Client: How does a binder cover exposed hydrophobic side chains on beta strands while accommodating the charged and polar groups around them? That is the problem on my target, a MoaD/ThiS family protein from Pontibacillus.

The target sequence is: MVKVLLLAQFQEAAGRESVEMEAGGQTVAHVKSTLKENYNVLDLDHAQVTVNDEYKDMDTELSDGDTVAFIPPQS

My starting nanobody is: EVQLLESGGGLVQAGDSLRLSCAASGRTSSINTMGWFRQAPGKEREFVAAIFLRSGYTYYADSVKGRFTISRDNAKNTVYLQMNSLKPEDTAIYYCAASRRVLTESPYDENKYDYWGQGTQVTVSS

Modelled complex:
């Protein structure tokens, strides 16, 4: 299981602070697609992404127990 | 290494405003979260506010929400704490802290911060 943190407007759109996904062995891009499809989270293309408190890119491979956060950029 | 230097502390009256500054120097490109903690006499150090330097996303302790604003100027490697409507219970030594991590879950946990300033005294008289 991967924990996905949703901050600011992403949290408001999904109606929750976090979701858990079976995404071990998948990429951050997979998590982004799942959020767009299965939760009311929009406009993730400009978000900064962290995995375990470090900035990462969309191709980053995830493991069980990882925490992914989507942080909206400063407007 | 990173060095943090706070300034702007002083003695003010209740209801006044004060702005603290924290200038970072050294390997500042390695820091991603900066924050403010405070310690009143006889109490444990407590979280005040934090900011993610890239995004500008902020966190506040409940006791300061609506009165304090954290901000940053990345060009100057400086964060600010604007303190409005000050109360005597805001009296404390205010410490700047920085972390190499983006503290999305634990901005309030002082043990997650790698670098600390020496502190600046804020005294609010009734």
């Amino acid at each position: 299981m991967v924990k996905v943190l949703l901050l600011a407007q992403f949290q408001e759109a999904a109606g929750r602070e976090s979701v858990e996904m079976e995404a071990g062995g998948q990429t951050v891009a997979h998590v982004k697609s799942t959020l767009k499809e299965n939760y009311n989270v929009l406009d993730l293309d400009h978000a900064q992404v962290t995995v375990n408190d470090e900035y990462k890119d969309m191709d980053t491979e995830l493991s069980d127990g990882d925490t992914v956060a989507f942080i909206p950029p400063q407007s | 290494e990173v060095q943090l230097l706070e300034s702007g502390g002083g003695l003010v009256q209740a209801g006044d405003s004060l702005r603290l500054s924290c200038a970072a120097s050294g390997r500042t490109s390695s820091i991603n979260t900066m924050g403010w903690f405070r310690q009143a006499p006889g109490k444990e150090r407590e979280f005040v506010a934090a900011i993610f330097l890239r995004s500008g996303y902020t966190y506040y302790a409940d006791s300061v929400k609506g009165r304090f604003t954290i901000s940053r100027d990345n060009a100057k490697n400086t964060v600010y704490l604007q303190m409005n409507s000050l109360k005597p219970e805001d009296t404390a030594i205010y410490y700047c802290a920085a972390s190499r991590r983006v503290l999305t879950e634990s901005p309030y946990d002082e043990n997650k911060y790698d670098y600390w300033g020496q502190g600046t005294q804020v005294t609010v008289s009734s």

Consultant: Every structure and binding effect here is computed rather than measured, however believable it seems. Numbering runs sequentially along each chain, without an antibody scheme.

Client: Is the S29F candidate predicted to bind more tightly than the starting nanobody?

Consultant: No, about as tightly. Neither serine nor phenylalanine at this CDR1 position keeps a lasting contact with the target. The start remains the running best.

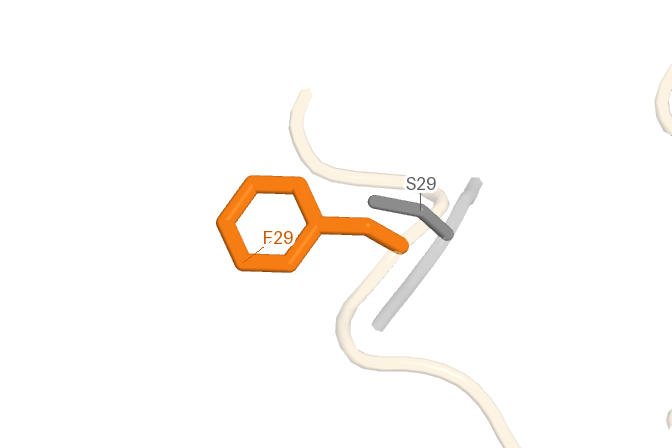
S29F, with the old side chain gray and the new one orange; target residues, blue in other close-ups, are too distant to appear. Dashes in these pictures mark polar contacts in a single prediction; the text follows the consensus of the predictions, so the two can differ.

Client: True or false: E105M weakens predicted binding.

Consultant: True, it weakens. In CDR3, E105 forms a salt bridge with target K3 and rests against L5. Methionine touches target L5 and T67 but cannot pair with the lysine, which probably explains the loss.

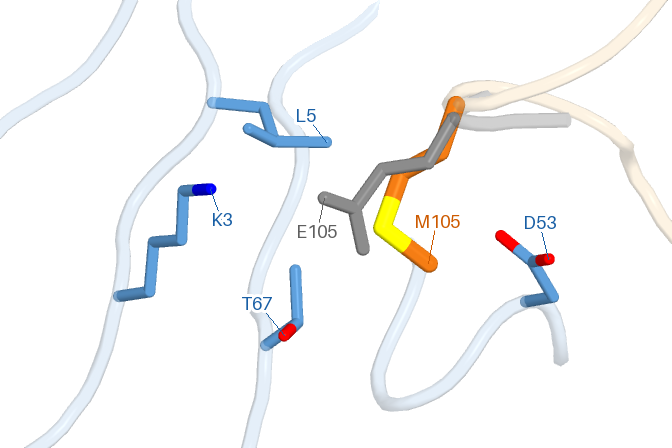
E105M beside target K3, L5, D53 and T67.

Client: Is modelled binding worse or better with R54F?

Consultant: Worse. Both side chains at this CDR2 position lie against target Q48 and Y55, while binder N32 loses its contact with Y55. The ring gains no new partner, though the contacts leave the cause unclear.

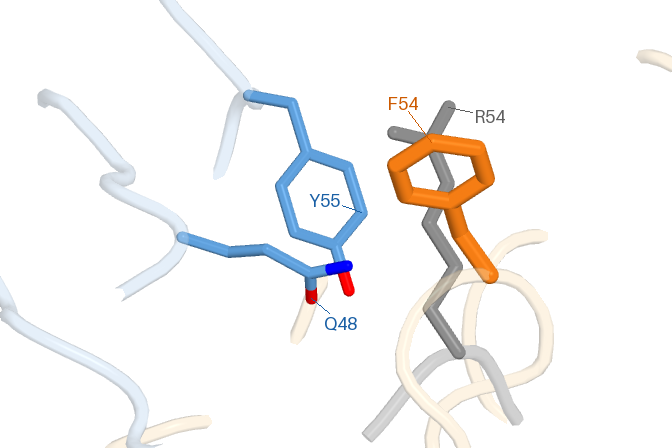
R54F beside target Q48 and Y55.

Client: Should V102I bind more tightly than the running best?

Consultant: No, far less tightly, by prediction. V102 in CDR3 sits against target T50 and Y55, and its backbone hydrogen-bonds to that of D53. The candidate has no reliable placement, so I can only infer that the extra carbon crowds a close fit.

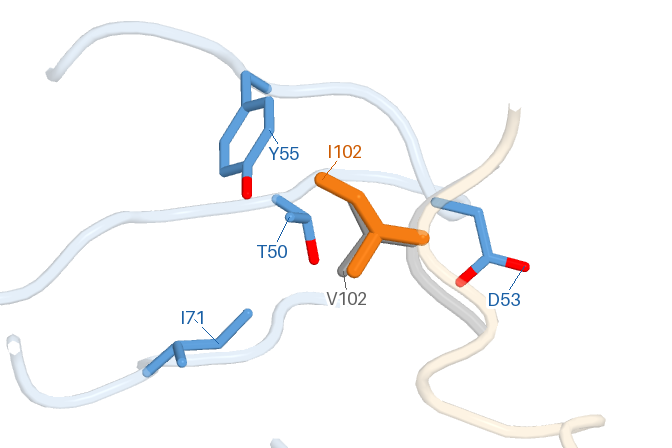
V102I among target T50, D53, Y55 and I71.

Client: True or false: Y57H/R101L gives a weaker predicted binder.

Consultant: True, much weaker. Y57 in CDR2 covers target L7, A8 and I71, and R101 in CDR3 leans on target D53. With both replaced, the binding arrangement is uncertain, and neither mutation can be blamed alone.

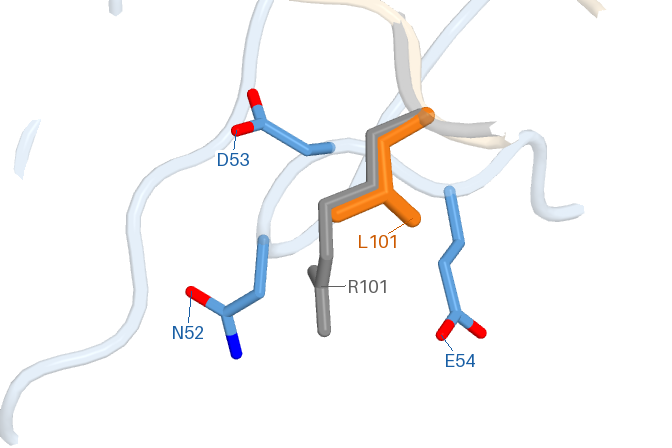
R101L near target N52, D53 and E54, with the candidate overlaid on the earlier design's pose.

Client: Does computed binding get worse or better with R54E/R101E?

Consultant: Worse. Binder R54 contacts target Q48 and Y55, and binder R101 contacts D53, but the glutamates cannot be placed with confidence. Repulsion near target D53 and E54 is plausible, although the two charge reversals are not separated.

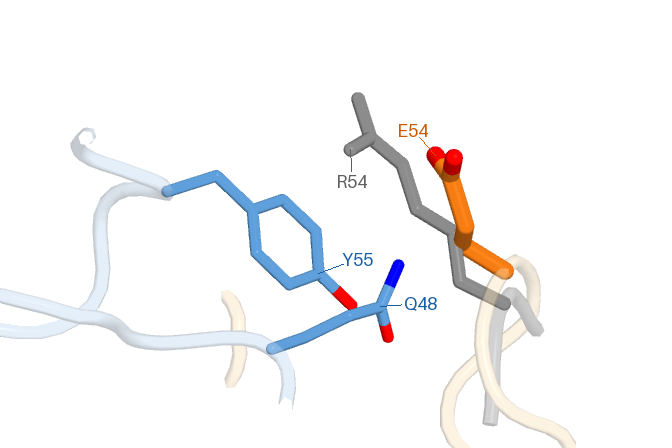
R54E beside target Q48 and Y55.

Client: Is E105V expected to tighten binding?

Consultant: No, to loosen it. Valine cannot make glutamate's salt bridge with target K3, and its own contacts are uncertain. Since methionine also does worse here, the charge seems useful. The running best is still the start.

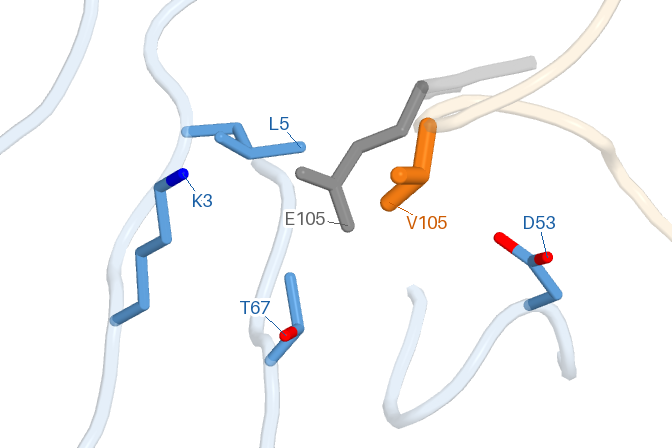
E105V near target K3, L5, D53 and T67.

Client: True or false: F52L/Y57V weakens modelled binding.

Consultant: False, it becomes far stronger, and this is the new running best. In CDR2, F52 lies against target I71, and Y57 against L7, A8 and I71. Their smaller replacements only graze that patch, while binder T104 gains target L7 and binder N32 loses Y55. Removing bulk may let the loops settle better, but the contacts do not explain so large a gain, and the credit belongs to the pair.

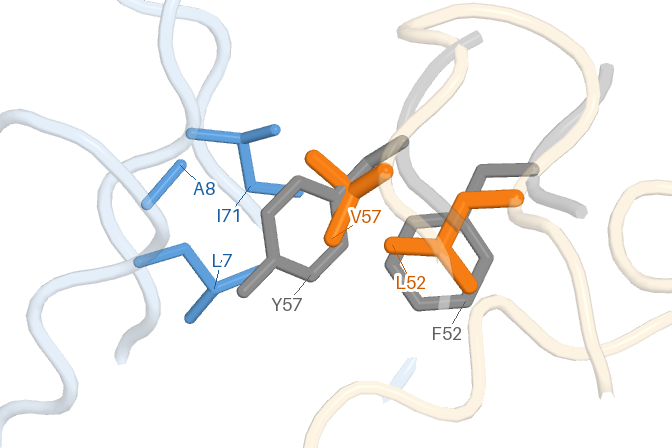
F52L/Y57V beside target L7, A8 and I71.

Client: Is predicted binding worse or better with S55Q?

Consultant: Better, so it is carried forward. In the running best, this CDR2 serine only brushes target Q48, I71, P72 and Q74. Glutamine hydrogen-bonds to Q48 and Y55 and nestles against both and I71, while binder N32 regains Y55. Its longer reach and amide tip appear to suit this polar border of the hydrophobic patch.

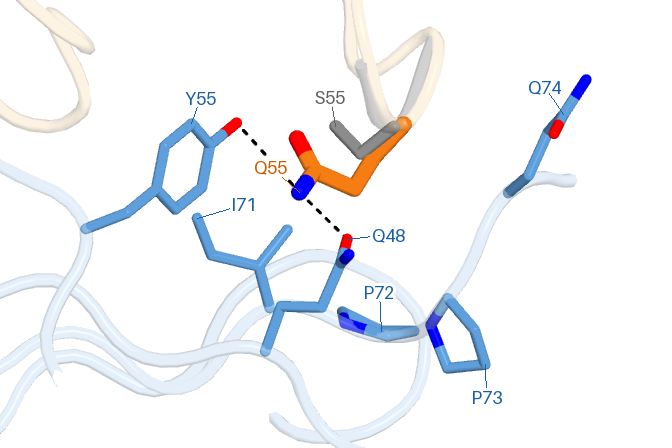
S55Q among target Q48, Y55, I71, P72, P73 and Q74.

Client: Does V102A/E105M bind more tightly in the predictions?

Consultant: No, about as tightly, so it is not kept. Alanine retains the backbone bond to target D53 and contact with Y55, but loses T50. Methionine trades target K3 and L5 for N52, D53 and T67, with a backbone hydrogen bond to D53. Binder T104 also gains hydrogen bonds to D53, and binder L52 meets I71. These gains may offset the losses.

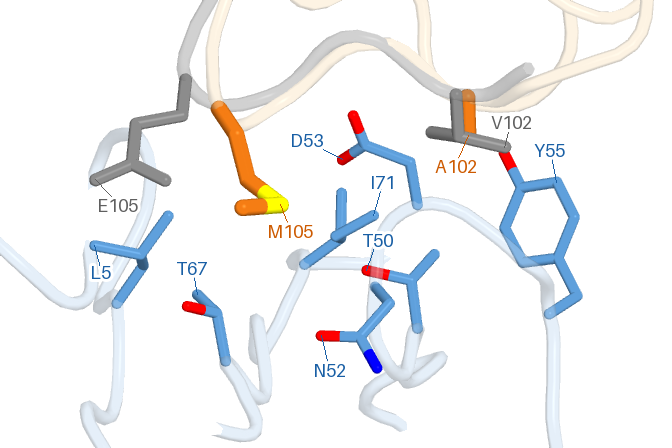
V102A/E105M among target L5, T50, N52, D53, Y55, T67 and I71.

Client: True or false: R101K lowers predicted affinity.

Consultant: False, it hardly shifts, and arginine stays. Lysine keeps the contact with target D53 and adds a salt bridge to E54, while binder N32 loses Y55. Either positive side chain seems acceptable beside this acidic stretch.

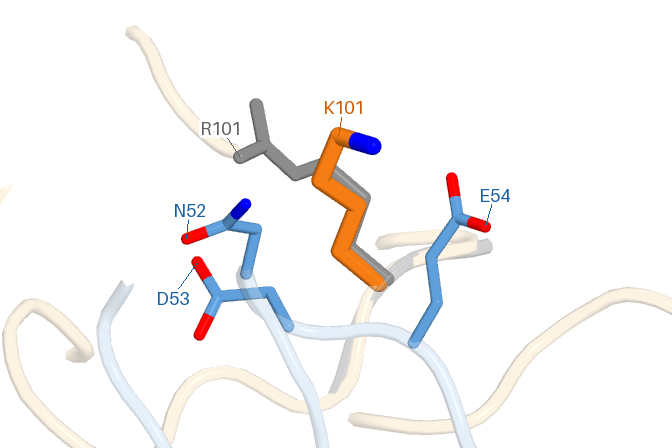
R101K beside target N52, D53 and E54.

Client: Is R54L/L103R worse or better for computed binding?

Consultant: Worse. Leucine preserves arginine's contact with target Y55. In CDR3, position 103 goes from skimming target D53 to forming a salt bridge with it. Binder R101 gains a salt bridge to target E54 and binder T104 a hydrogen bond to D53, while binder N32 loses Y55. The decline despite those new polar contacts has no clear explanation.

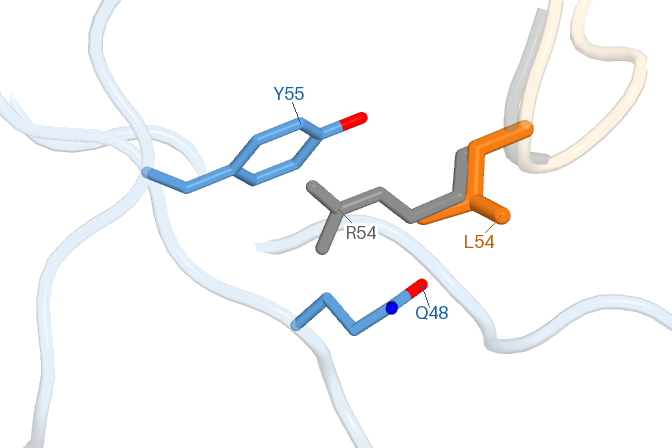
R54L beside target Q48 and Y55.

Client: Is L52I predicted to hold the target more tightly than the running best does?

Consultant: No, about equally, so leucine stays. Leucine lightly touches target L7 and I71, and isoleucine lightly touches L7 and Y55. At equal size, the change in branching seems to matter little.

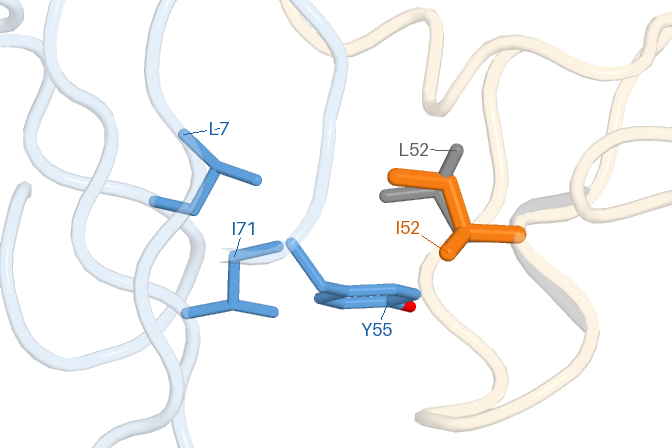
L52I near target L7, Y55 and I71.

Client: True or false: Y59W makes the modelled interaction weaker.

Consultant: False, it becomes stronger, and the mutation joins the running best. Tyrosine at this CDR2 position scarcely reaches target L7, whereas tryptophan rests on it. Binder L52 also settles against target I71, though binder N32 loses Y55. The larger ring probably buries more of the hydrophobic surface.

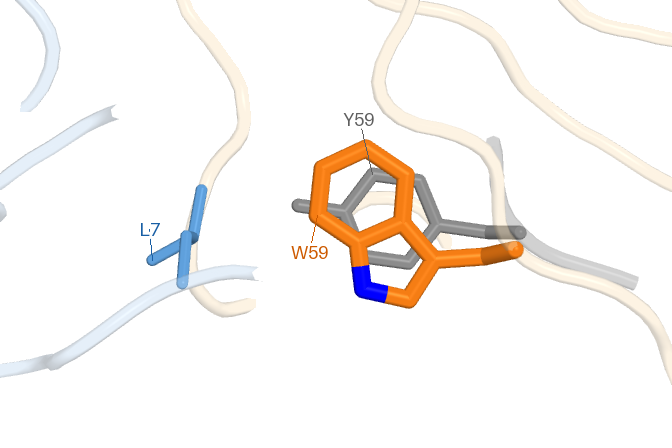
Y59W beside target L7.

Client: With W59 in the binder, is predicted binding worse or better with V102A/E105M?

Consultant: Neither, it is essentially unchanged, and the pair is left out. Alanine again keeps the backbone bond to target D53 while losing T50, and methionine exchanges K3 and L5 for N52, D53 and T67. Compensation may come from binder N32 meeting target Y55, binder R101 bonding to the target N52 backbone, and the backbones of binder T104 and M105 bonding to D53.

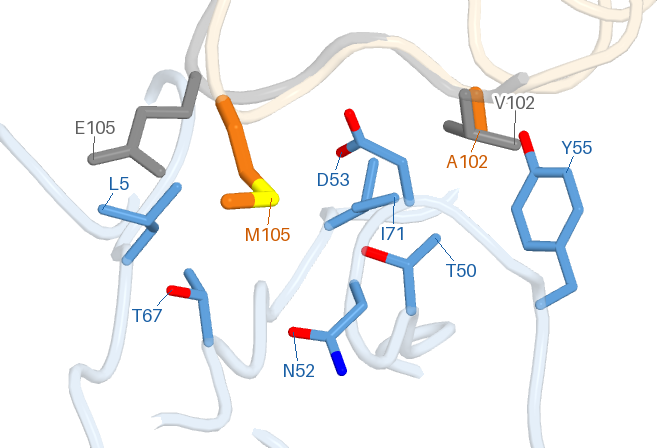
V102A/E105M with target L5, T50, N52, D53, Y55, T67 and I71.

Client: Is tighter binding expected from L52V?

Consultant: No, weaker. Leucine now sits against target I71, whereas valine only grazes Y55, and binder Q55 stops packing against target Q48. Valine is probably too short to fill this space.

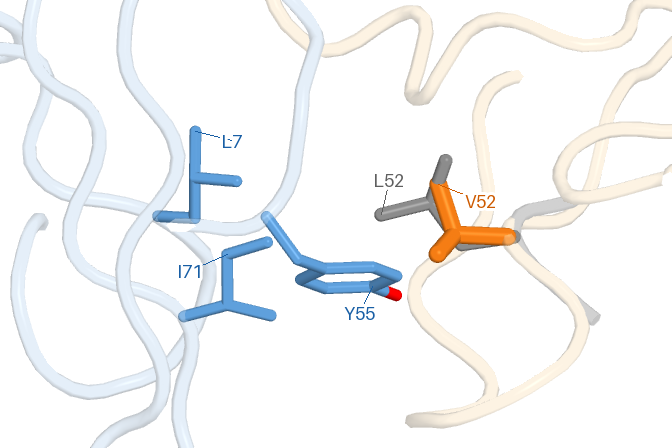
L52V near target L7, Y55 and I71.

Client: Which design comes out best overall?

Consultant: The one carrying F52L/S55Q/Y57V/Y59W. It is predicted to bind far better than the start, with a confidently modelled interface.

Its sequence is: EVQLLESGGGLVQAGDSLRLSCAASGRTSSINTMGWFRQAPGKEREFVAAILLRQGVTWYADSVKGRFTISRDNAKNTVYLQMNSLKPEDTAIYYCAASRRVLTESPYDENKYDYWGQGTQVTVSS

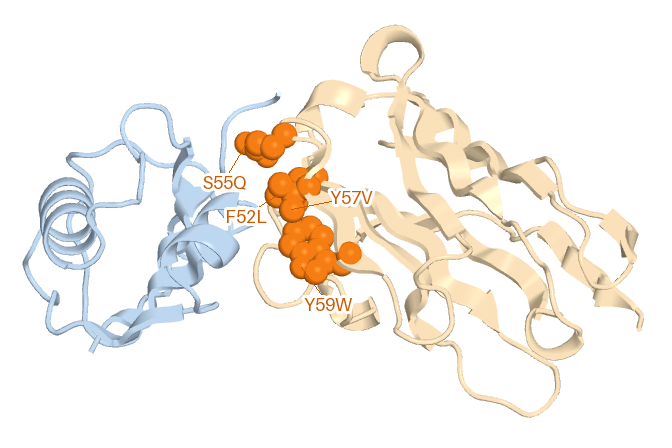
The final complex, with the target pale blue, the binder pale orange and the side chains that differ from the start as orange spheres.

Client: What does this target want from a binder?

Consultant: The predictions favor carefully sized hydrophobic groups over target L7 and I71. In CDR2, that means leucine at 52 together with valine at 57, and a large tryptophan at 59. At the polar border, they favor binder Q55 hydrogen-bonding to target Q48 and Y55, with binder R54 retained against that tyrosine.

In CDR3, they favor a compact residue at 102 whose backbone pairs with target D53, and a positive side chain at 101 beside it. Binder T104 covers target L7, A69 and I71, though no substitution tests it, and binder E105 pairs with target K3.

They argue against isoleucine at binder 102, valine at 52, phenylalanine at 54, and methionine or valine at 105 as a lone change. Paired mutations that remove the positive charge at 54 or 101 also fare worse. Extra contacts alone do not guarantee better predicted binding, so match each side chain's size and chemistry to its place.